Changing a minibinder against a putative pre-16S rRNA nuclease

The target is a putative pre-16S rRNA nuclease from Myxococcota, possibly a single domain of it: MVRVAALDLGEARVGVALADELSMYAHPRGFIPAKPRDAFLAKLKELVASEGITHWVVGLPLDMRGGEGDAARKVRLLSQQIADATGCEIELWDERLSTVQAKRHLDASDMKKRNKRAHIDEASAVVILQAFLDRPARVPSRR

The starting design is a 64-residue minibinder: NKLSEEEKREELKYPRKAMQAQFKAFRKMFKEIEKDSEDYKELQEILDILKETYARKFREILSQ

This is the structural model for those sequences.
């Protein structure tokens, strides 16, 4: 049975959203301290056990031109640690596909405000997850 | 269009419950944020996006 959750990975806090059991609607599911790392991973394992999570959707912070900088690399590395610790599949989701995330990137010069945004990170995880759940059906790629 | 008005009302029940649960959770978030802050405004913008998502979903059901 598929149960999808999303993570908006922040430096201090990670926002969490959870899809309903029909994989149709995203709901806020709180936030988790990002550090220390082993405690963070342990809390994700607890969430997997309690909610039956099988898939993580993780926001990927690309720059405005679609390139991957240090933030995107860190997200990819942490996502692999999350997959290894939880046994779940990982889906990386381009954060530029959300109007809210695009606005946050344009206001990047005010980093102090971003660090005080624990509830914004949780709400952003809902937007990420809802966009993922609403994505058009993919055409299988051929090799 | 093959759905009656009664069938449309039945199909709307689950999406409405899901929306109400989501908005209740957002209301809890708003209580912890200073009302005239930048965070309050940004949280409202996020909620507005989700409201539009639900409005589209409701229109799709009603158009069946």
């Amino acid at each position: 049975m598929v149960r999808v959750a999303a993570l908006d990975l922040g430096e201090a806090r990670v926002g969490v959203a959870l899809a309903d059991e029909l994989s149709m609607y995203a709901h806020p599911r709180g936030f988790i301290p990002a550090k220390p790392r082993d405690a963070f991973l342990a809390k994700l394992k607890e969430l997997v056990a309690s909610e039956g999570i099988t898939h993580w959707v993780v926001g990927l912070p690309l720059d405005m031109r679609g390139g991957e900088g240090d933030a995107a690399r860190k997200v990819r590395l942490l996502s692999q640690q999350i997959a290894d610790a939880t046994g779940c599949e990982i889906e990386l989701w381009d954060e530029r596909l959300s109007t809210v995330q695009a606005k946050r990137h344009l206001d990047a010069s005010d980093m102090k405000k971003r660090n005080k945004r624990a509830h914004i990170d949780e709400a952003s995880a809902v937007v990420i997850l809802q966009a993922f759940l609403d994505r058009p059906a993919r055409v299988p790629s051929r090799r | 269009n093959k759905l009656s008005e009664e069938e449309k009302r039945e199909e709307l029940k689950y999406p409405r419950k899901a929306m109400q649960a989501q908005f209740k959770a957002f209301r809890k978030m708003f209580k912890e944020i200073e009302k005239d802050s930048e965070d309050y405004k940004e949280l409202q913008e996020i909620l507005d996006i989700l409201k539009e998502t639900y409005a589209r979903k409701f229109r799709e059901i009603l158009s069946q």

Every structure here, and every gain, loss or tie, comes from computation rather than measurement.

The binder lays two helices against the target. The first runs from the target's D20–Y25 loop past the A26–P28 strand to H119. The second covers the target's helical V100, I120, A123, V126 and V127, with salt bridges to K103, R117 and D134.

Each mutant is made from the baseline, the best design so far, and its changes are kept only if it does better. Changed residues belong to the binder, and the residues they touch belong to the target.

1. Problem: P15 and A18, in the first helix, rest on target Y25, while E42, in the second, pairs with R117 and touches I120. What happens to binding if we go with P15T, A18N and E42I? Solution: It is predicted to improve greatly, and this mutant becomes the baseline. T15 hydrogen-bonds to Y25 and N18 to H27, while I42 stays on I120. The new polar contacts may outweigh the lost salt bridges to R117 and, from binder E45, to K103, though no single change can take the credit.

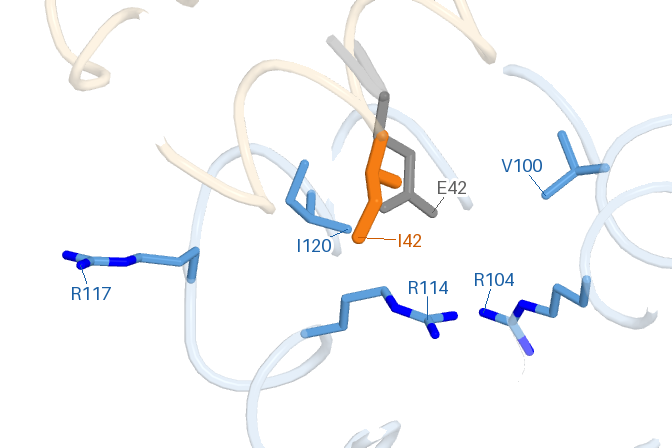
E42I among target V100, R117 and I120, with the old side chain gray, the new one orange and target residues blue. Each close-up shows one of several predicted models, with close polar atoms joined by dashes; the text counts only contacts that most of the models share.

2. Problem: N18 hydrogen-bonds to target H27 and E32 to H119, and T53 touches Q130. Would a mutant with N18Y, E32Y and T53L beat the baseline? Solution: Probably not; it is predicted to fall far short. L53 reaches A131, but neither tyrosine keeps its histidine hydrogen bond. The binder shifts, and its Y14 leaves target D20 and L22, suggesting that the added bulk fits poorly.

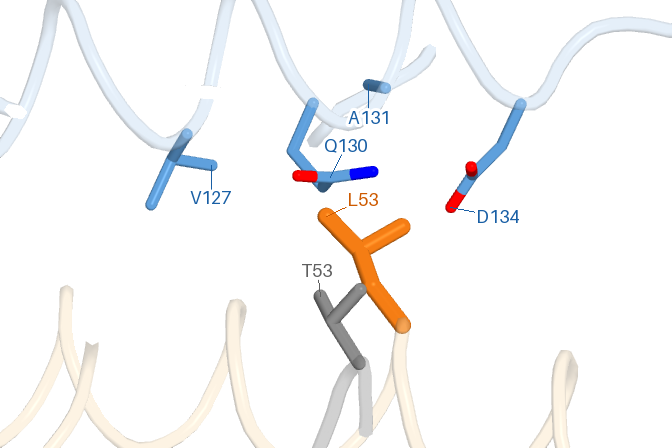
T53L near target Q130 and A131.

3. Problem: E38 grazes target R114, D39 pairs with R117, and K57 lies on Y25 while pairing with D134. Is there any binding penalty from E38T, D39E and K57W? Solution: Yes, a large predicted one. T38 meets L106, E39 touches only I120, and W57 packs against M24 and Y25 and hydrogen-bonds to D134. The lost salt bridges may contribute, but their shares cannot be separated.

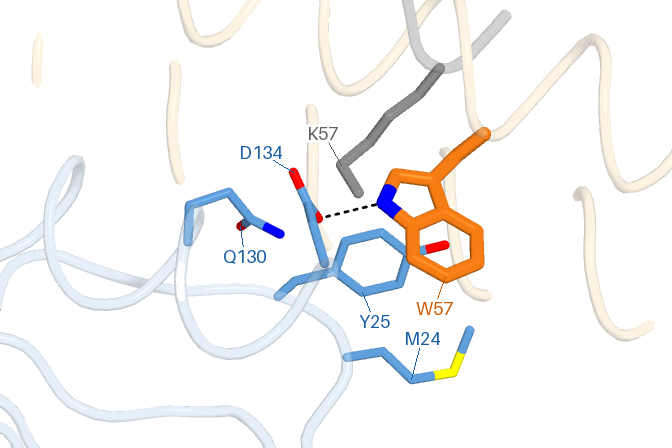
K57W beside target M24, Y25 and D134.

4. Problem: M29 packs against target P28, H119 and E122, I49 against T99 and V100, and K57 pairs with D134. Are M29D, I49Y and K57R likely to hurt the interaction? Solution: Yes, they are predicted to hurt it. Y49 reaches V127 and Q130, and R57 trades the salt bridge for a hydrogen bond to Y25. D29 leaves P28 and brings a negative charge close to E122, which plausibly repels it.

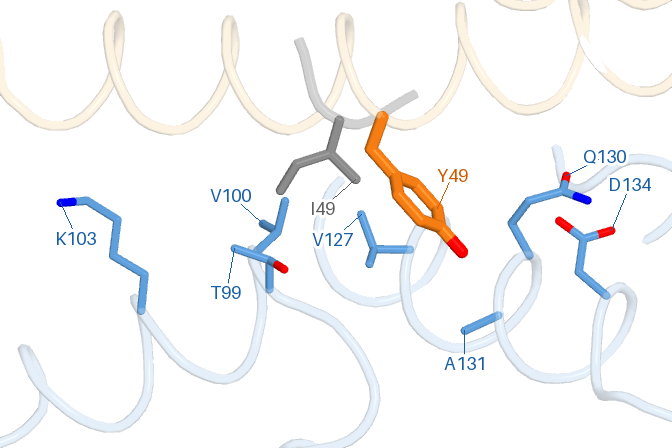
I49Y near target V100, V127 and Q130.

5. Problem: E32 hydrogen-bonds to target H119, and I42 and L43 both lean on I120. How will E32T, I42W and L43F affect complex formation? Solution: It is predicted to be strongly disfavoured. T32 hardly reaches H119. Both new rings extend to A123, and W42 also to V100, R104 and S124, yet binder L50 loses V126 and Q130. The rings may wedge the helix away.

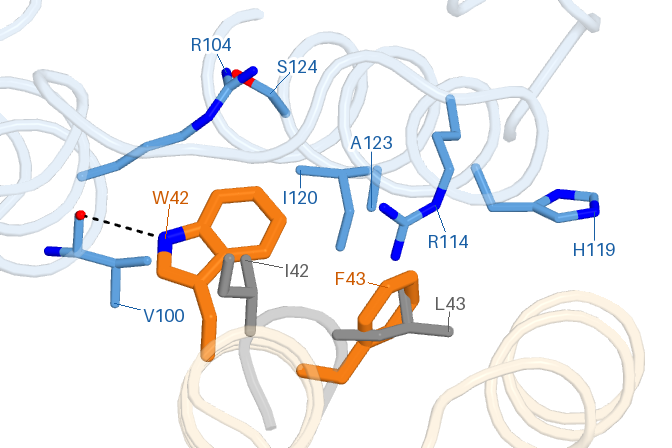
I42W and L43F around target I120 and A123.

6. Problem: N18 touches target Y25 and hydrogen-bonds to H27. What happens to binding with N18A alone? Solution: It is predicted to weaken. Alanine still touches Y25 but offers H27 nothing, and binder F26 and I49 lose contacts too. This lone reversal suggests that the asparagine supplies part of the first mutant's gain.

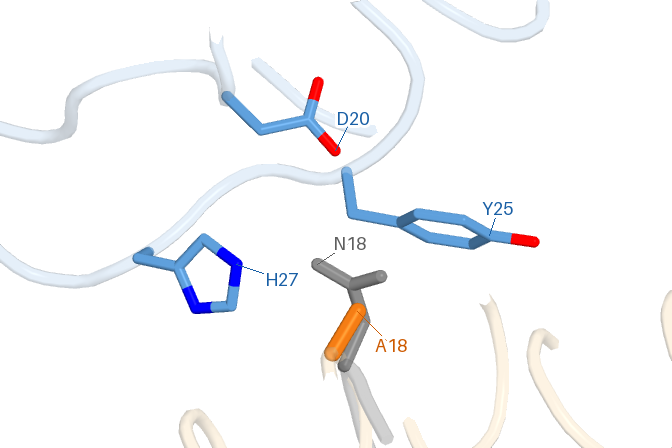
N18A beside target Y25 and H27.

7. Problem: Q22, in the first helix, hydrogen-bonds to the backbone of target A26. If Q22N were built, would it beat the baseline? Solution: Most likely, yes; predicted binding improves, and this becomes the baseline. N22 keeps the hydrogen bond and also packs against H27. The shorter amide probably fits the strand more snugly, although binder I33 and L50 each give up some contact.

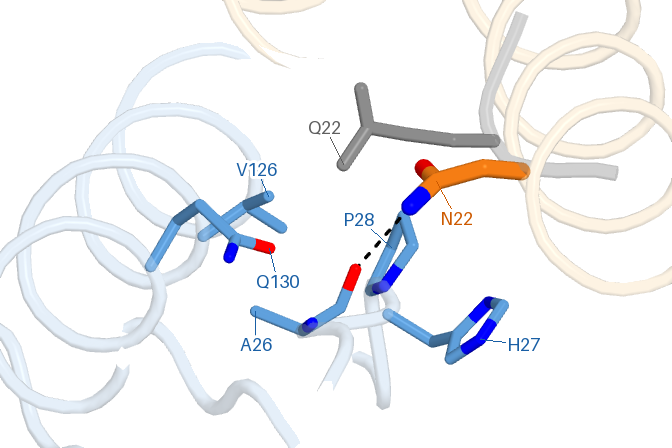
Q22N against target A26, H27 and P28.

8. Problem: Y54, in the second helix, packs against target Y25. Does Y54Q carry a binding penalty? Solution: Yes, one is predicted. Q54 finds no lasting partner, and binder L50 regaining target Q130 does not compensate. A flexible amide is probably a poor substitute for a broad ring against Y25.

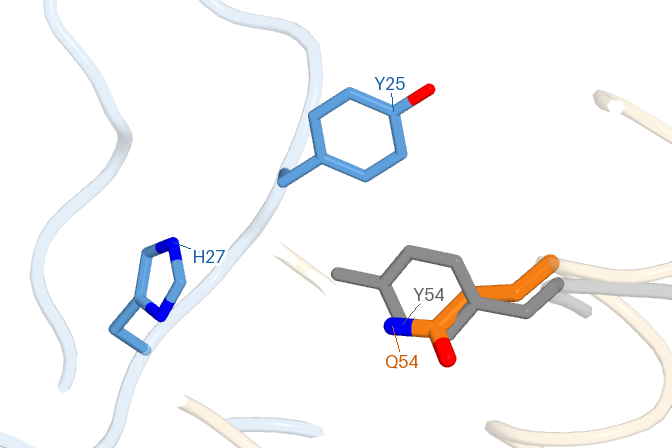
Y54Q near target Y25 and H27.

9. Problem: E32 touches and hydrogen-bonds to target H119. Is E32Q likely to hurt the interaction? Solution: No, it is expected to stay about the same. Glutamine preserves the packing and the hydrogen bond, so the negative charge seems unnecessary. The baseline keeps E32.

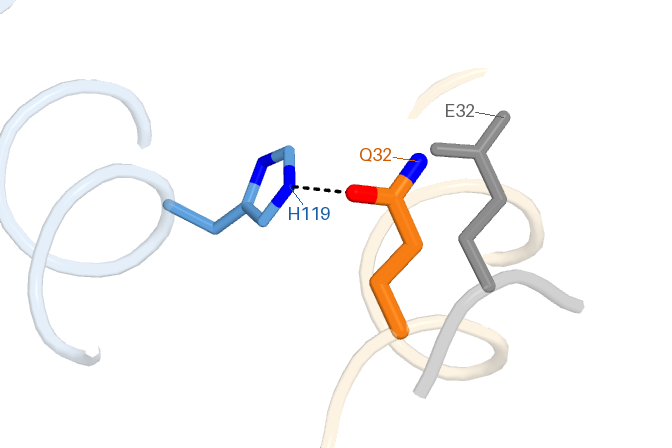
E32Q beside target H119.

10. Problem: N1, at the binder's tip, has no steady contact with the target. What does N1H do to complex formation? Solution: It is predicted to leave it essentially unaffected. Histidine finds no partner either, presumably because the position lies away from the interface.

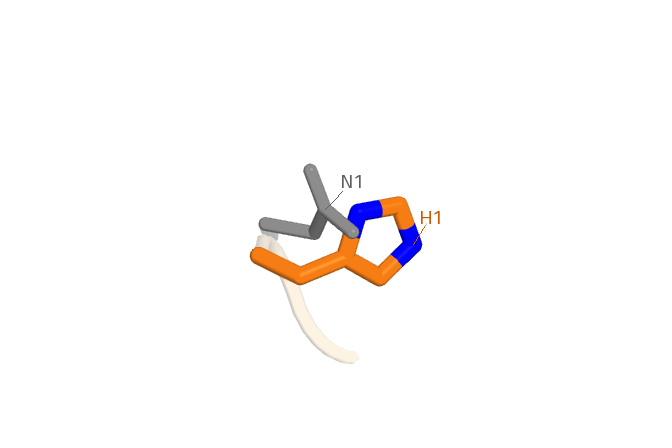
N1H, with the old binder laid onto the new pose and no target residue close enough to draw.

11. Problem: Y14 hydrogen-bonds to target D20 and lies against L22 and Y25. What happens to binding if we choose Y14P? Solution: It is predicted to become much weaker. P14 touches only Y25, and binder N22, F26 and Y54 lose packing as well. Proline gives up the reach into the target's loop and may also distort the first helix.

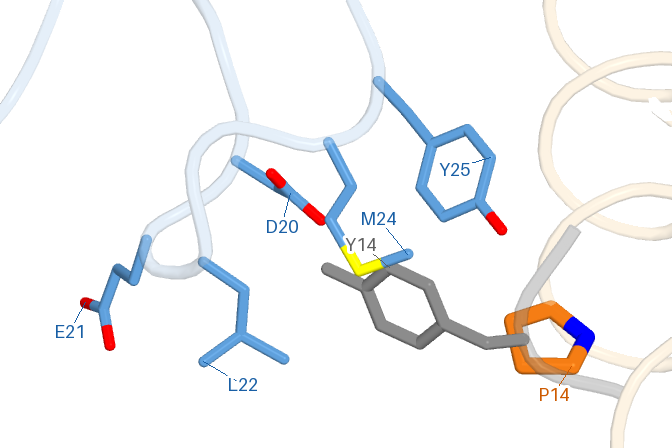
Y14P near target D20, L22 and Y25.

12. Problem: N22 contacts target A26 and H27, A25 touches P28, and D39 pairs with R117. Would N22S, A25L and D39I together beat the baseline? Solution: Probably not; they are predicted to be even. S22 only brushes the strand, L25 stays on P28, and I39 packs against K113, K116 and I120. New nonpolar contact may offset the lost hydrogen bond and salt bridge.

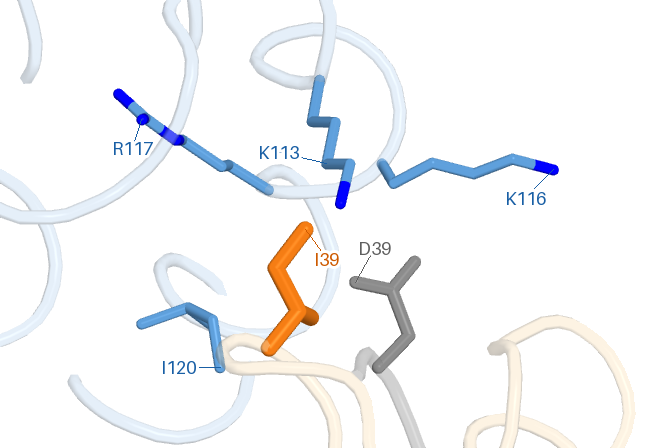
D39I among target K113, K116, R117 and I120.

13. Problem: Y14 contacts target D20, L22 and Y25, M29 touches P28, H119 and E122, and L43 touches I120. Any penalty from Y14R, M29D and L43T? Solution: Yes, predicted binding drops sharply. T43 stays on I120, but R14 retains only Y25, and D29, though hydrogen-bonded to H119, again sits near E122. The binder shifts, and its N18 and N22 lose target H27, so the damage probably has several sources.

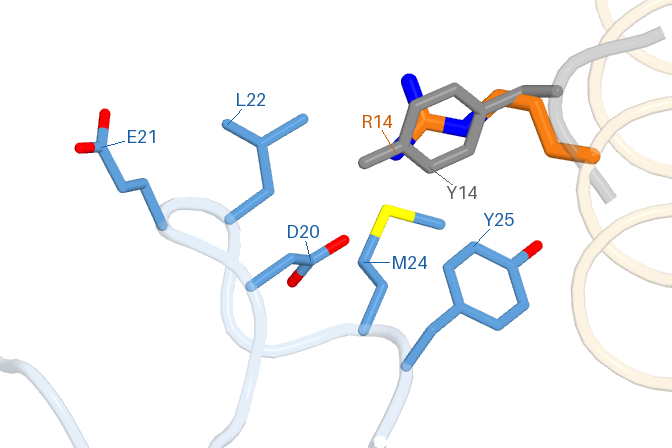
Y14R near target D20, L22 and Y25.

14. Problem: I33, in the loop between the binder's helices, just grazes target H119. Is I33L likely to hurt the interaction? Solution: No, the prediction is about the same. Leucine makes no steady contact, but there was apparently little to lose.

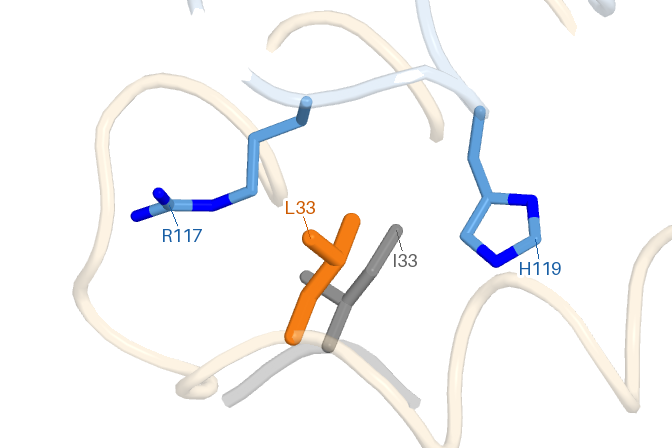
I33L near target R117 and H119.

15. Problem: Y14 hydrogen-bonds to target D20, D39 pairs with R117, and E45 skims K103. Can you predict the effect of Y14N, D39Y and E45P on complex formation? Solution: It is predicted to be heavily disfavoured. Y39 gains broad packing and hydrogen bonds to the backbone of D107 and K113, and P45 touches T99. However, N14 scarcely reaches even Y25, and proline may disrupt the second helix, which could outweigh those gains.

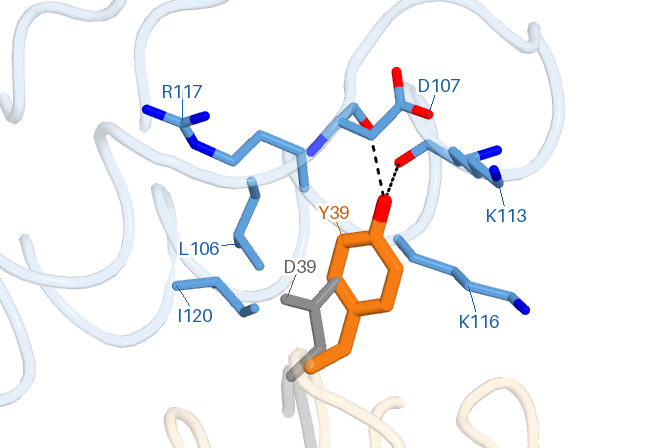
D39Y near target D107, K113 and R117, with the old binder laid onto the new pose.

16. Problem: Y14 contacts target D20, L22 and Y25, T15 hydrogen-bonds to Y25, and E38 has no steady partner. What happens to binding with Y14E, T15W and E38Q? Solution: Nothing much; it is predicted to be roughly unchanged. E14 keeps L22 but sits near the like-charged D20, W15 packs against Y25, and Q38 grazes R117. The contacts do not readily explain the tie, though tryptophan may compensate for the lost tyrosine.

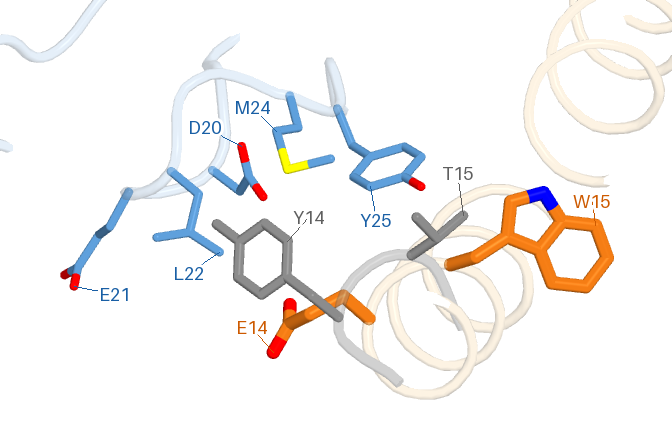
Y14E and T15W beside target D20, L22 and Y25.

17. Problem: I33 lies at the edge of the interface, brushing target H119. Would I33V beat the baseline? Solution: Probably not; a tie is predicted. Valine does pack against H119, but since leucine ties without that contact, it seems to matter little.

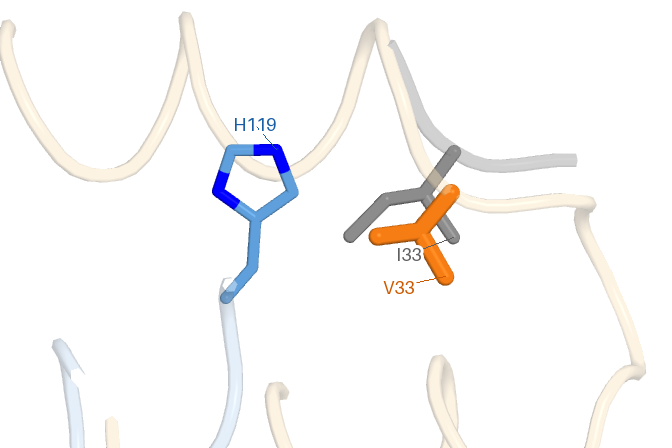
I33V beside target H119.

18. Problem: Y14 contacts target D20, L22 and Y25, N22 contacts A26 and H27, and D39 pairs with R117. Is there a penalty from Y14R, N22H and D39E? Solution: Yes, a large one is predicted. R14 merely grazes M24, H22 keeps the A26 hydrogen bond without packing against H27, and E39 loses R117. Weakened contacts spread along the interface probably add up.

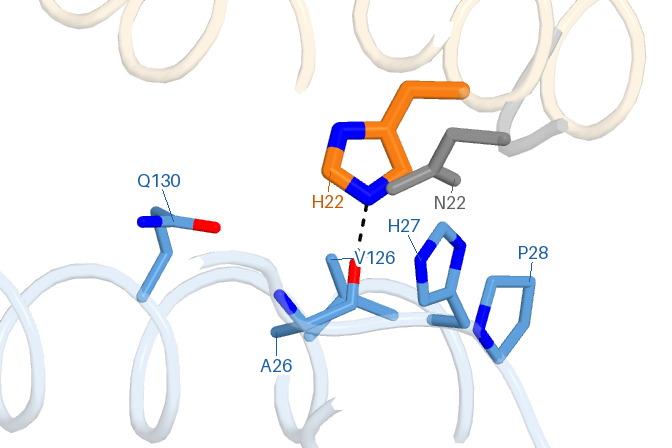
N22H near target A26, H27 and P28.

The best design is mutant 7, which carries P15T, A18N, Q22N and E42I and is predicted to bind far better than the start, with a confidently modelled interface: NKLSEEEKREELKYTRKNMQANFKAFRKMFKEIEKDSEDYKILQEILDILKETYARKFREILSQ

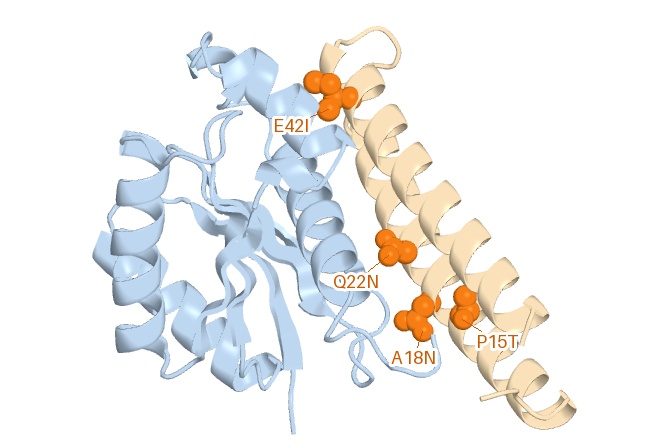
The whole final complex, with the target pale blue, the binder pale orange and side chains that differ from the start as orange spheres.

The predictions favour short amides facing the target's strand: binder N18 for target H27, and N22 for the A26 backbone. Around target Y25 they favour aromatic side chains at binder positions 14 and 54. Single changes support all four choices, although Y14 can be replaced in one combination that keeps contact with target L22.

With less direct support, they favour nonpolar residues of the present size at binder positions 26, 29, 42, 43 and 46, covering target P28, I120 and A123. A hydrogen-bonding side chain at 32 suits target H119 and need not be charged. Binder K57 pairs with target D134 and is worth keeping, while the salt bridge from binder D39 to target R117 appears replaceable. Binder positions 1 and 33 tolerate the changes tried.

The predictions argue against proline at binder position 14 and, on evidence from combined changes only, against proline at 45, aspartate at 29 beside target E122, and large rings at 42 and 43. Extra contacts alone do not reliably improve predicted binding to this target.